Researcher: The site on this HicB-like antitoxin domain protein from Chloroflexota mixes acidic, basic and hydrophobic side chains along a helix and its neighbouring loops. How does an antibody Fv cover the greasy parts while satisfying the polar groups beside them?

The target is: MIATSKFKVIKQGVEYEFEPAEEGGYTVTVPVYPCCASQGETFEEALANIEDALSGCIKTAHDLKLPIPPELTKGSNISKKT

The starting binder is: VH: QVQLQESGPGLVKPSETLSLTCTVSGFTADLHFDHWVRQAPGKGLEWLGVIASDGATGYNTPFTSRLTISVDTSKNQFSLKLSSVTAADTAVYYCARNYSSALQHWGQGTLVTVSS VL: EIVLTQSPDFQSVTPKEKVTITCRASQSVSNYLHWYQQKPDQSPKLLIKHASTLQSGIPSRFSGSGSGTDFTLTINSLEAEDAATYYCQQHDSLPYTFGQGTKLEIK

In silico complex, binder last:
């Protein structure tokens, strides 16, 4: 089997970039927030993990007064609390 | 898979500085948040503070004058220094990392005893 | 600072029964409330995140509910291995805080 290359998934208006690992599993990033990353053994696990990572990164970054990409604050409950 | 391990002296004299290091292995990401949590014997969990991978910190109120958390991203390590310790600082110290919202990844904990 | 108050502090329970543990926040934490299980001599383990989302690998007998200030952890049909101390934790605002804990023992 030929190793698969990176692919993109869009969910609820957010773009995710998946990279299959040669040893199995996936590393996943958010292109508009590239320092936010996660991984999983399966596609479904990696997707759930990056969605959780994105939510938590936004929340904790906000609490620490770190910059957050504006594309990610639209429709977020976090932005309404400040 | 993410693994965390605390290291440092298990015995510290009163008035001295408690110093611990947490070493993280496995998956890493550029943005992460590193926490210290402690638990005195027979007591509940007490959140001490957090450091972001870029160095921003948040400390629990009673510790703002005594606690320093630092991060060394090149070694994938973060550390705790708690100055002027007393017997009340005797506890199991846990390191934890979140790449996300909740504290999913915890170290095994290390007991630090403050005694002369 | 947000104070989380759990109820009860301690409960002795019979296997197969339903157990309910509550966590009340001194001000709204929205859904930024998480539940952890800690067995003797072990690190805490994440059970539920964001009030109601079950962590991967956690048995379905665990569930969570609530938002704002009043939250509930439910264990349907308690198993012997569920004897542990349970903590809620808020991630709404710094400083992050834990509840005082609820210890469950098996009769």
């Amino acid at each position: 089997m030929i190793a698969t290359s990176k692919f993109k998934v869009i969910k609820q208006g957010v773009e995710y970039e998946f990279e299959p690992a040669e040893e199995g599993g996936y590393t996943v990033t958010v292109p508009v927030y590239p320092c936010c990353a996660s991984q999983g053994e399966t596609f479904e696990e990696a997707l759930a993990n990056i969605e959780d990572a994105l939510s938590g990164c936004i929340k904790t970054a906000h609490d620490l007064k770190l910059p957050i990409p504006p594309e990610l604050t639209k429709g977020s409950n976090i932005s309404k609390k400040t | 898979q993410v693994q965390l391990q605390e290291s440092g002296p298990g015995l510290v004299k009163p008035s001295e500085t408690l110093s611990l290091t947490c070493t993280v292995s496995g998956f890493t990401a550029d943005l992460h948040f590193d926490h210290w949590v402690r638990q005195a014997p027979g007591k509940g969990l007490e959140w001490l503070g957090v450091i972001a991978s870029d160095g921003a910190t948040g400390y629990n109120t009673p510790f703002t004058s005594r606690l320093t958390i630092s991060v060394d991203t090149s070694k994938n390590q973060f550390s705790l220094k708690l100055s002027s310790v007393t017997a009340a600082d005797t506890a199991v110290y846990y390191c934890a990392r979140n790449y996300s919202s909740a504290l999913q990844h915890w170290g095994q904990g290390t007991l630090v005893t403050v005694s002369s | 600072e947000i104070v989380l108050t759990q109820s009860p502090d301690f409960q002795s329970v019979t296997p197969k029964e339903k157990v309910t543990i509550t966590c009340r926040a001194s001000q709204s934490v929205s859904n930024y409330l998480h539940w952890y299980q800690q067995k003797p001599d072990q690190s805490p383990k994440l059970l539920i995140k964001h009030a109601s989302t079950l962590q991967s690998g956690i048995p379905s007998r665990f569930s969570g509910s609530g938002s704002g200030t009043d939250f509930t952890l439910t264990i349907n049909s308690l198993e012997a291995e569920d004897a542990a101390t349970y903590y809620c934790q808020q991630h709404d605002s710094l400083p992050y805080t834990f509840g005082q804990g609820t210890k469950l023992e098996i009769k």

Modeller: Every structure and binding outcome here is a computed prediction, with nothing measured. Numbering runs sequentially along each chain, without an antibody scheme, and binder residues are marked heavy or light. Each step is compared with the running best.

Researcher: Heavy Asn98 grazes target Thr60, while light His91 hydrogen-bonds to Thr60 and, through its backbone, to target Lys59. Does heavy Asn98Gln with light His91Asn raise, lower or preserve binding?

Modeller: It raises predicted binding, and the pair enters the running best. Heavy Gln98 now bonds to Thr60, while light Asn91 keeps only the Lys59 bond. Glutamine's extra methylene probably brings its amide within reach, though neither substitution can be credited alone.

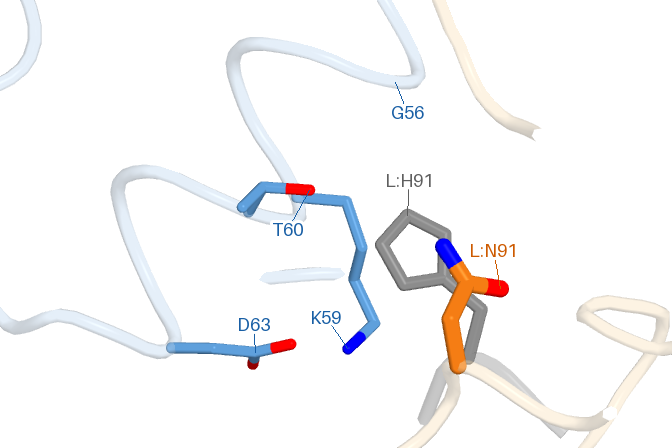
Light His91Asn beside target Gly56, Lys59, Thr60 and Asp63, with the old side chain gray, the new one orange and the target blue. In every panel, a dashed line is a polar contact in that particular model; the text counts only contacts that most of the models share.

Researcher: Heavy Ser100 hydrogen-bonds to target Asp52 and rests against it and Ala53. Does heavy Ser100Arg impair binding?

Modeller: Yes, predicted binding is impaired, so serine stays. Arginine forms a salt bridge with Asp52 and a hydrogen bond to target Asn49, but heavy Phe27 loses target Gln39. Accommodating the long side chain may cost more than its new contacts repay.

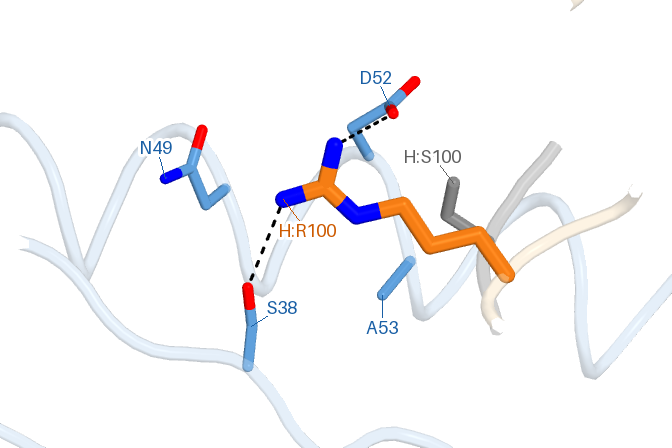
Heavy Ser100Arg with target Ser38, Asn49, Asp52 and Ala53.

Researcher: Heavy Thr57 just brushes target Leu64, and light Ser28 has no lasting contact. Before I order heavy Thr57Ser with light Ser28Asp, do they hurt binding?

Modeller: No, they are predicted to be essentially neutral, and neither is kept. Heavy Ser57 still brushes Leu64, and light Asp28 hardly reaches target Lys81. Both seem too peripheral to matter much.

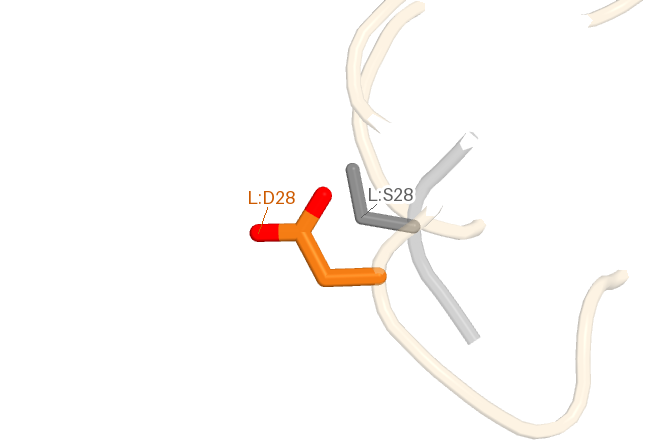
Light Ser28Asp, with no target residue near enough to draw.

Researcher: Heavy Asp30 lies against target Cys35, heavy Asp54 against target Leu66, and heavy Ser53 has no steady partner. Would a variant with heavy Asp30Lys, Ser53Thr and Asp54Ala bind better or worse?

Modeller: Neither; it is computed to be about the same, and the running best stands. Heavy Lys30 only skims Cys35, while heavy Thr53 and Ala54 hold no contact. The aspartates' packing probably contributes little, unless opposing effects cancel.

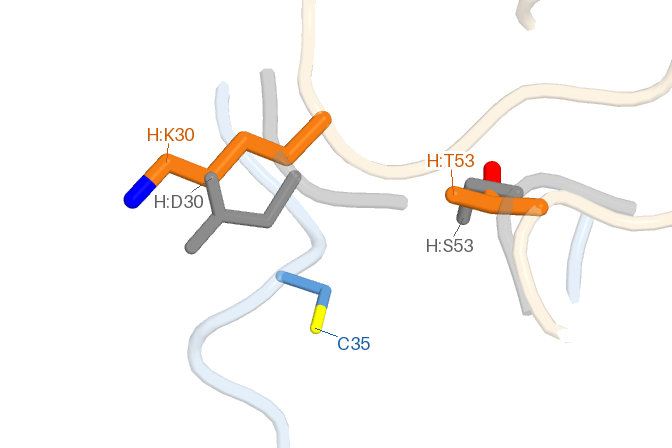
Heavy Asp30Lys and Ser53Thr with target Cys35.

Researcher: Suppose the running best acquires light Ser28Gly, at that serine with no target partner. Which way would binding move?

Modeller: Probably nowhere; the prediction stays flat, and serine remains. Glycine makes no contact either. Heavy Phe27 loses target Gln39 and heavy Leu31 loses its backbone bond to target Cys35, apparently at little cost.

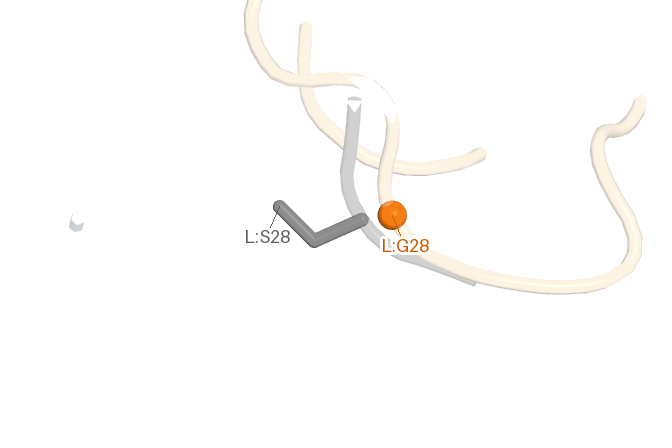
Light Ser28Gly, with no target residue close enough to appear.

Researcher: Heavy Gln98 bonds to target Thr60, and light Tyr96 both leans on and hydrogen-bonds to target Asp63. Does heavy Gln98Ser with light Tyr96Glu raise, lower or preserve binding?

Modeller: It lowers predicted binding sharply, so both are dropped. Neither new residue holds the target. Serine is probably too short, and glutamate brings negative charge toward an aspartate, but this step cannot divide the blame.

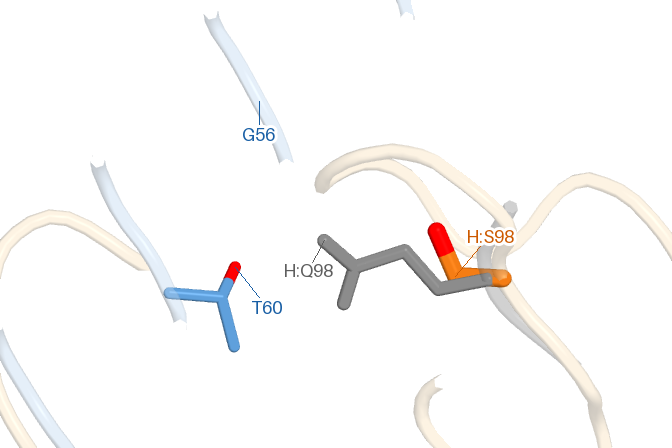
Heavy Gln98Ser with target Gly56 and Thr60.

Researcher: Heavy Phe33 nestles among target Cys57, Thr60, Ala61 and Leu64. Heavy Val50 also meets Leu64, and heavy Asp30 meets target Cys35. Do heavy Asp30Leu, Phe33Tyr and Val50Tyr together impair binding?

Modeller: Yes, severely in the prediction, and none is kept. The variant cannot be placed reliably, so its contacts are unknown. Two tyrosines might crowd the hydrophobic patch or bury hydroxyls without partners.

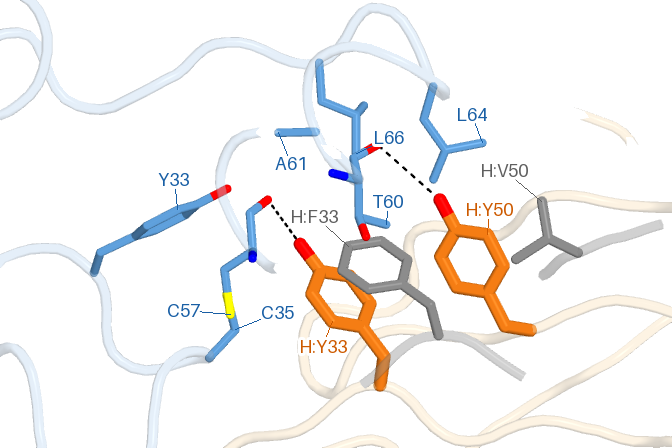
Heavy Phe33Tyr and Val50Tyr with target Tyr33, Cys35, Cys57, Thr60, Ala61, Leu64 and Leu66.

Researcher: Heavy Phe33 covers that patch, light Asp92 makes a backbone bond to target Lys59 and a salt bridge with target Lys81, and light Tyr96 holds target Asp63. Before I order heavy Phe33Trp with light Asp92Leu and Tyr96Leu, do they hurt?

Modeller: Yes, modelled binding suffers greatly, and the running best is unchanged. No trustworthy arrangement emerges. Tryptophan may be too bulky, and leucine side chains cannot replace the salt bridge or the hydroxyl's bond; any of these could contribute.

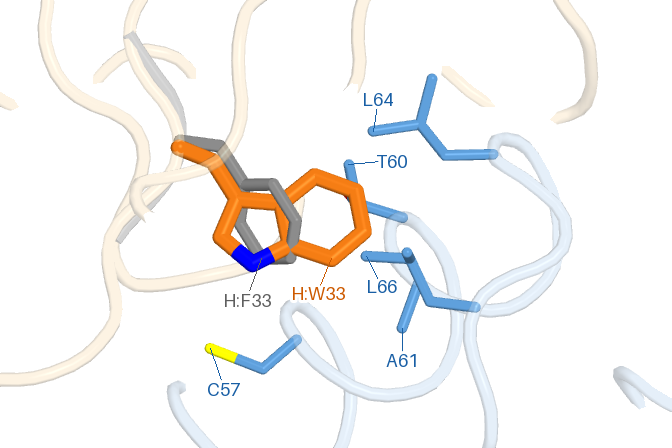
Heavy Phe33Trp laid onto the earlier design's pose, with target Cys57, Thr60, Ala61, Leu64 and Leu66.

Researcher: Heavy Phe27 rests on target Ala37 and Gln39, and light Tyr96 still engages target Asp63. Would heavy Phe27Leu with light Tyr96His bind better or worse?

Modeller: Worse, by prediction, so neither carries forward. Both new residues lose contact, plausibly because they are shorter. Backbone bonds from heavy Leu31 to target Cys35 and light Asn91 to target Lys59 also go, although light Asp92 gains a salt bridge with Lys59.

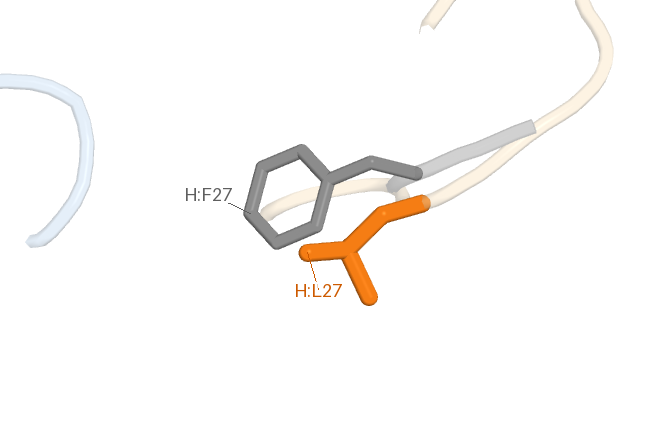
Heavy Phe27Leu, with the old binder laid onto the new pose and no target residue near enough to draw.

Researcher: If heavy Asp30, lying against target Cys35, undergoes Asp30Ser alone, which way would binding move?

Modeller: Upward, the prediction says, and this becomes the running best. Heavy Ser30 lightly touches target Pro34 and Cys35, while heavy Phe27 loses target Gln39. Those contacts do not explain the gain. A small neutral residue may suit this loop, since the earlier variant with lysine also removes the acid without benefit.

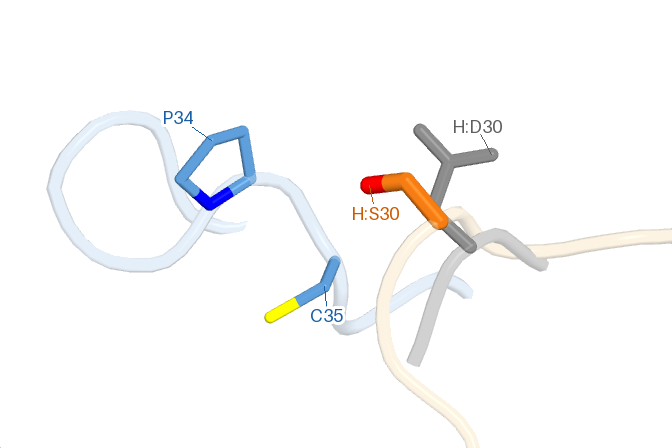
Heavy Asp30Ser with target Pro34 and Cys35.

Researcher: Heavy His32 has no stable contact, heavy Asp54 meets target Leu66, and heavy Ser101 grazes target Gly56. Do heavy His32Tyr, Asp54Asn and Ser101Asn raise, lower or preserve binding?

Modeller: They raise predicted binding, and all three join the running best. Heavy Tyr32 holds no contact, heavy Asn54 keeps Leu66, and heavy Asn101 skims target Ser55, Gly56 and Lys59. Heavy Ser30 gains a backbone bond to target Pro34, while packing is lost between heavy Phe27 and target Ala37, and between light Tyr96 and target Asp63. The first heavy loop may settle more favorably, but no single substitution is isolated.

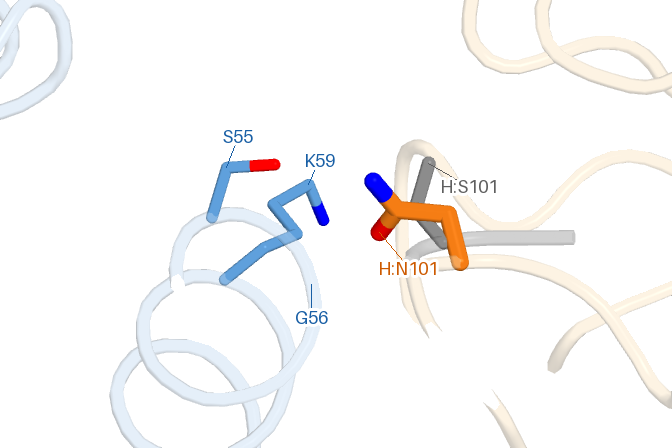
Heavy Ser101Asn with target Ser55, Gly56 and Lys59.

Researcher: Heavy Asn54 now sits against target Leu66. Does heavy Asn54Ala impair binding?

Modeller: No; computed binding is left intact, though asparagine stays in the running best. Alanine gives up Leu66, as it does in the earlier neutral combination, suggesting that this contact is dispensable.

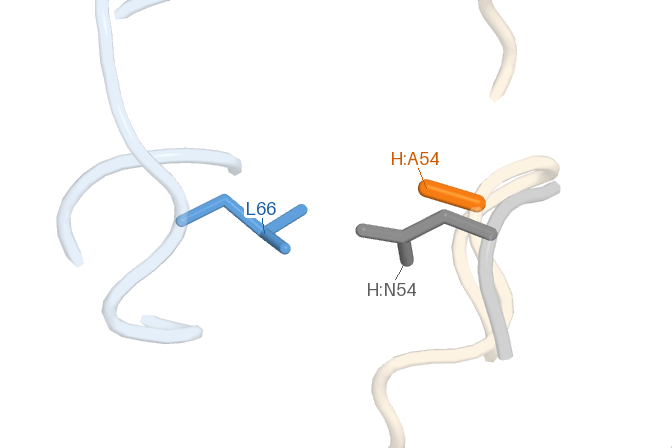
Heavy Asn54Ala with target Leu66.

Researcher: Heavy Phe33 contacts target Cys57, Thr60, Ala61 and Leu64. Before heavy Phe33Val goes on the order sheet, does it hurt binding?

Modeller: Yes, predicted binding suffers badly, so phenylalanine stays. Valine reaches only Leu64, and the binder shifts. Heavy Ser30, Leu31 and Ala56 lose their respective interactions with target Pro34, Cys35 and Leu66. Hydrophobicity alone seems insufficient: the ring probably spans the patch and positions its neighbours.

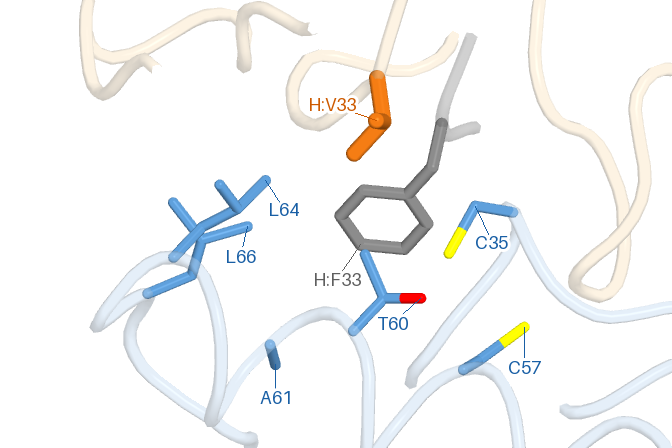
Heavy Phe33Val with target Cys35, Cys57, Thr60, Ala61, Leu64 and Leu66.

Researcher: Light Lys49, in the framework, forms a salt bridge with target Asp52, and light Tyr96 hydrogen-bonds to target Asp63. Would light Lys49Ser with Tyr96Trp bind better or worse?

Modeller: Far worse, as modelled, and both are discarded. The salt bridge vanishes, and tryptophan merely brushes target Thr60. Heavy Gln98 gains packing there, but heavy Ser30 and light Asn91 lose their backbone bonds. Removing partners from two target acids is a likely cause, with their shares unresolved.

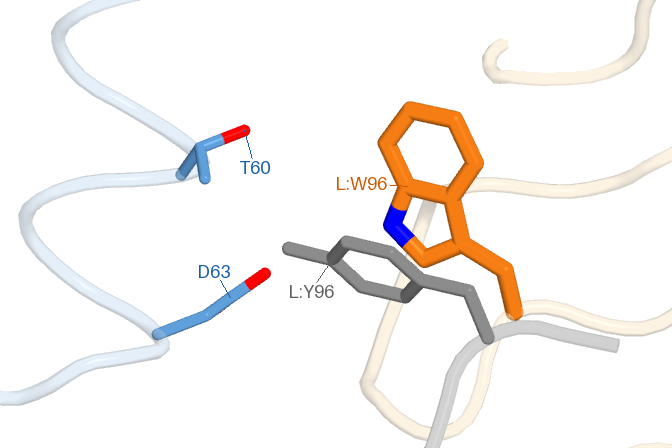
Light Tyr96Trp with target Thr60 and Asp63.

Researcher: Heavy Gln98 hydrogen-bonds to target Thr60. If the running best acquires only heavy Gln98Ser, where does binding go?

Modeller: Steeply downward in the prediction, so glutamine is retained. Serine loses contact. Heavy Ser100 and Asn101 pick up bonds to Thr60, yet heavy Ser30, Asn54 and Tyr99 lose their respective interactions with target Pro34, Leu66 and Ser38. Glutamine's reach probably satisfies Thr60 without disturbing the surrounding loops.

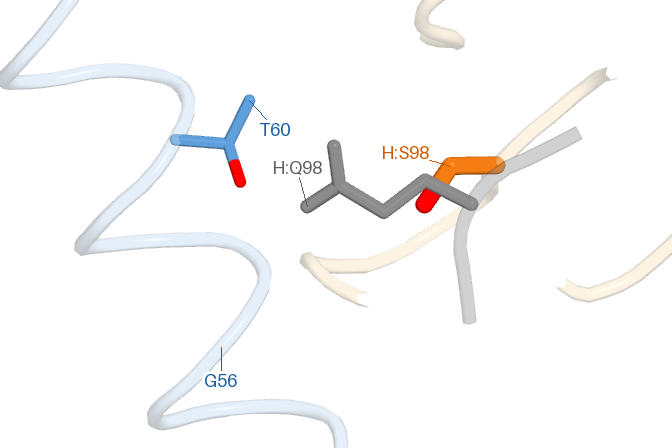
Heavy Gln98Ser beside target Gly56 and Thr60.

Researcher: Heavy Leu31 lies against target Tyr33 and Cys35, with a backbone bond to Pro34. Heavy Tyr99 bonds to target Ser38 and the Asn49 backbone while covering Ala53. Heavy Ser100 bonds to both backbone and side chain of target Asp52. Do heavy Leu31Asp, Tyr99Leu and Ser100Phe raise, lower or preserve binding?

Modeller: They greatly lower expected binding, and none is kept. Heavy Asp31 touches and backbone-bonds to Cys35 but loses target Tyr33. Heavy Leu99 disengages, and heavy Phe100 lies on Asn49, Asp52 and Ala53 without hydrogen bonds. Heavy Ser30 and Asn54 also lose interactions. Stripping hydroxyls from a polar region and charging a greasy one could both contribute.

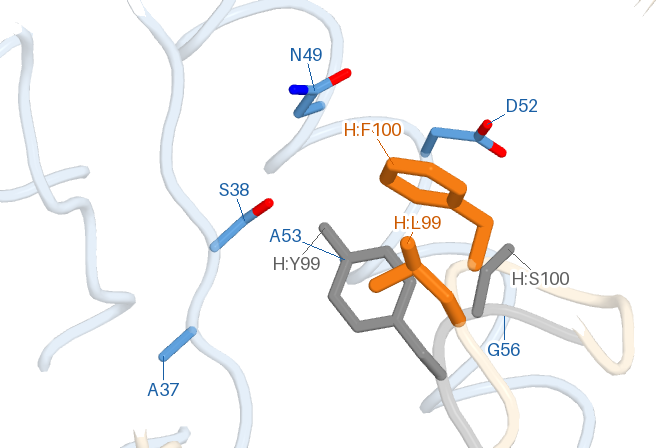
Heavy Ser100Phe and Tyr99Leu with target Ala37, Ser38, Asn49, Asp52, Ala53 and Gly56.

Researcher: Heavy Tyr99 holds target Ser38, Asn49 and Ala53, and light Tyr32 lies along target Lys59. Does heavy Tyr99Leu with light Tyr32Asp impair binding?

Modeller: Yes, predicted binding is heavily impaired, so both tyrosines remain. Heavy Leu99 only grazes target Asp52, and light Asp32 scarcely meets Lys59 despite the opposite charge. Heavy Ser30 and Asn54 again lose interactions. Lost ring packing and hydrogen bonds probably matter, though neither substitution is tested alone.

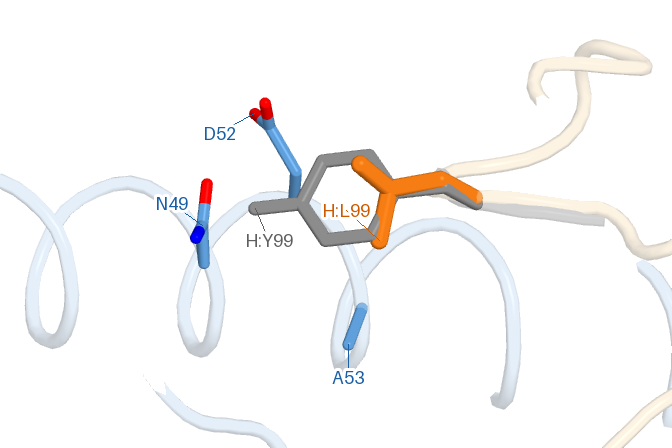
Heavy Tyr99Leu, with the old binder laid onto the new pose, beside target Asn49, Asp52 and Ala53.

Researcher: Which design comes out best overall?

Modeller: The one carrying heavy Asp30Ser, His32Tyr, Asp54Asn, Asn98Gln and Ser101Asn, plus light His91Asn. It is predicted to bind far better than the start, with moderate confidence in its interface.

Its sequence is: VH: QVQLQESGPGLVKPSETLSLTCTVSGFTASLYFDHWVRQAPGKGLEWLGVIASNGATGYNTPFTSRLTISVDTSKNQFSLKLSSVTAADTAVYYCARQYSNALQHWGQGTLVTVSS VL: EIVLTQSPDFQSVTPKEKVTITCRASQSVSNYLHWYQQKPDQSPKLLIKHASTLQSGIPSRFSGSGSGTDFTLTINSLEAEDAATYYCQQNDSLPYTFGQGTKLEIK

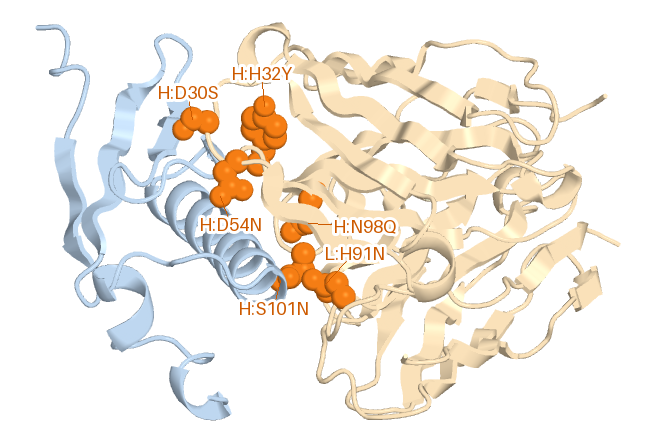
The whole final complex, with the target pale blue, the binder pale orange and side chains that differ from the start as orange spheres.

Researcher: So what does this target want from a binder?

Modeller: The predictions most clearly favor heavy Phe33 across the target patch of Cys57, Thr60, Ala61 and Leu64, heavy Gln98 reaching Thr60, and small polar serines at heavy 30 and 100, beside target Pro34 and Asp52. Single substitutions support each choice.

Combined substitutions suggest keeping hydrophobic heavy Leu31 against the target loop, positive light Lys49 opposite target Asp52, and tyrosines at heavy 99, light 32 and light 96 for target Ser38, Lys59 and Asp63 respectively. Light 28 and heavy 53, 54 and 57 appear tolerant of the changes tried.

The predictions disfavor shrinking heavy 33 or 98 and placing arginine at heavy 100. Less certainly, they disfavor larger rings at the hydrophobic patch and replacing those tyrosines, even with a charge that looks complementary.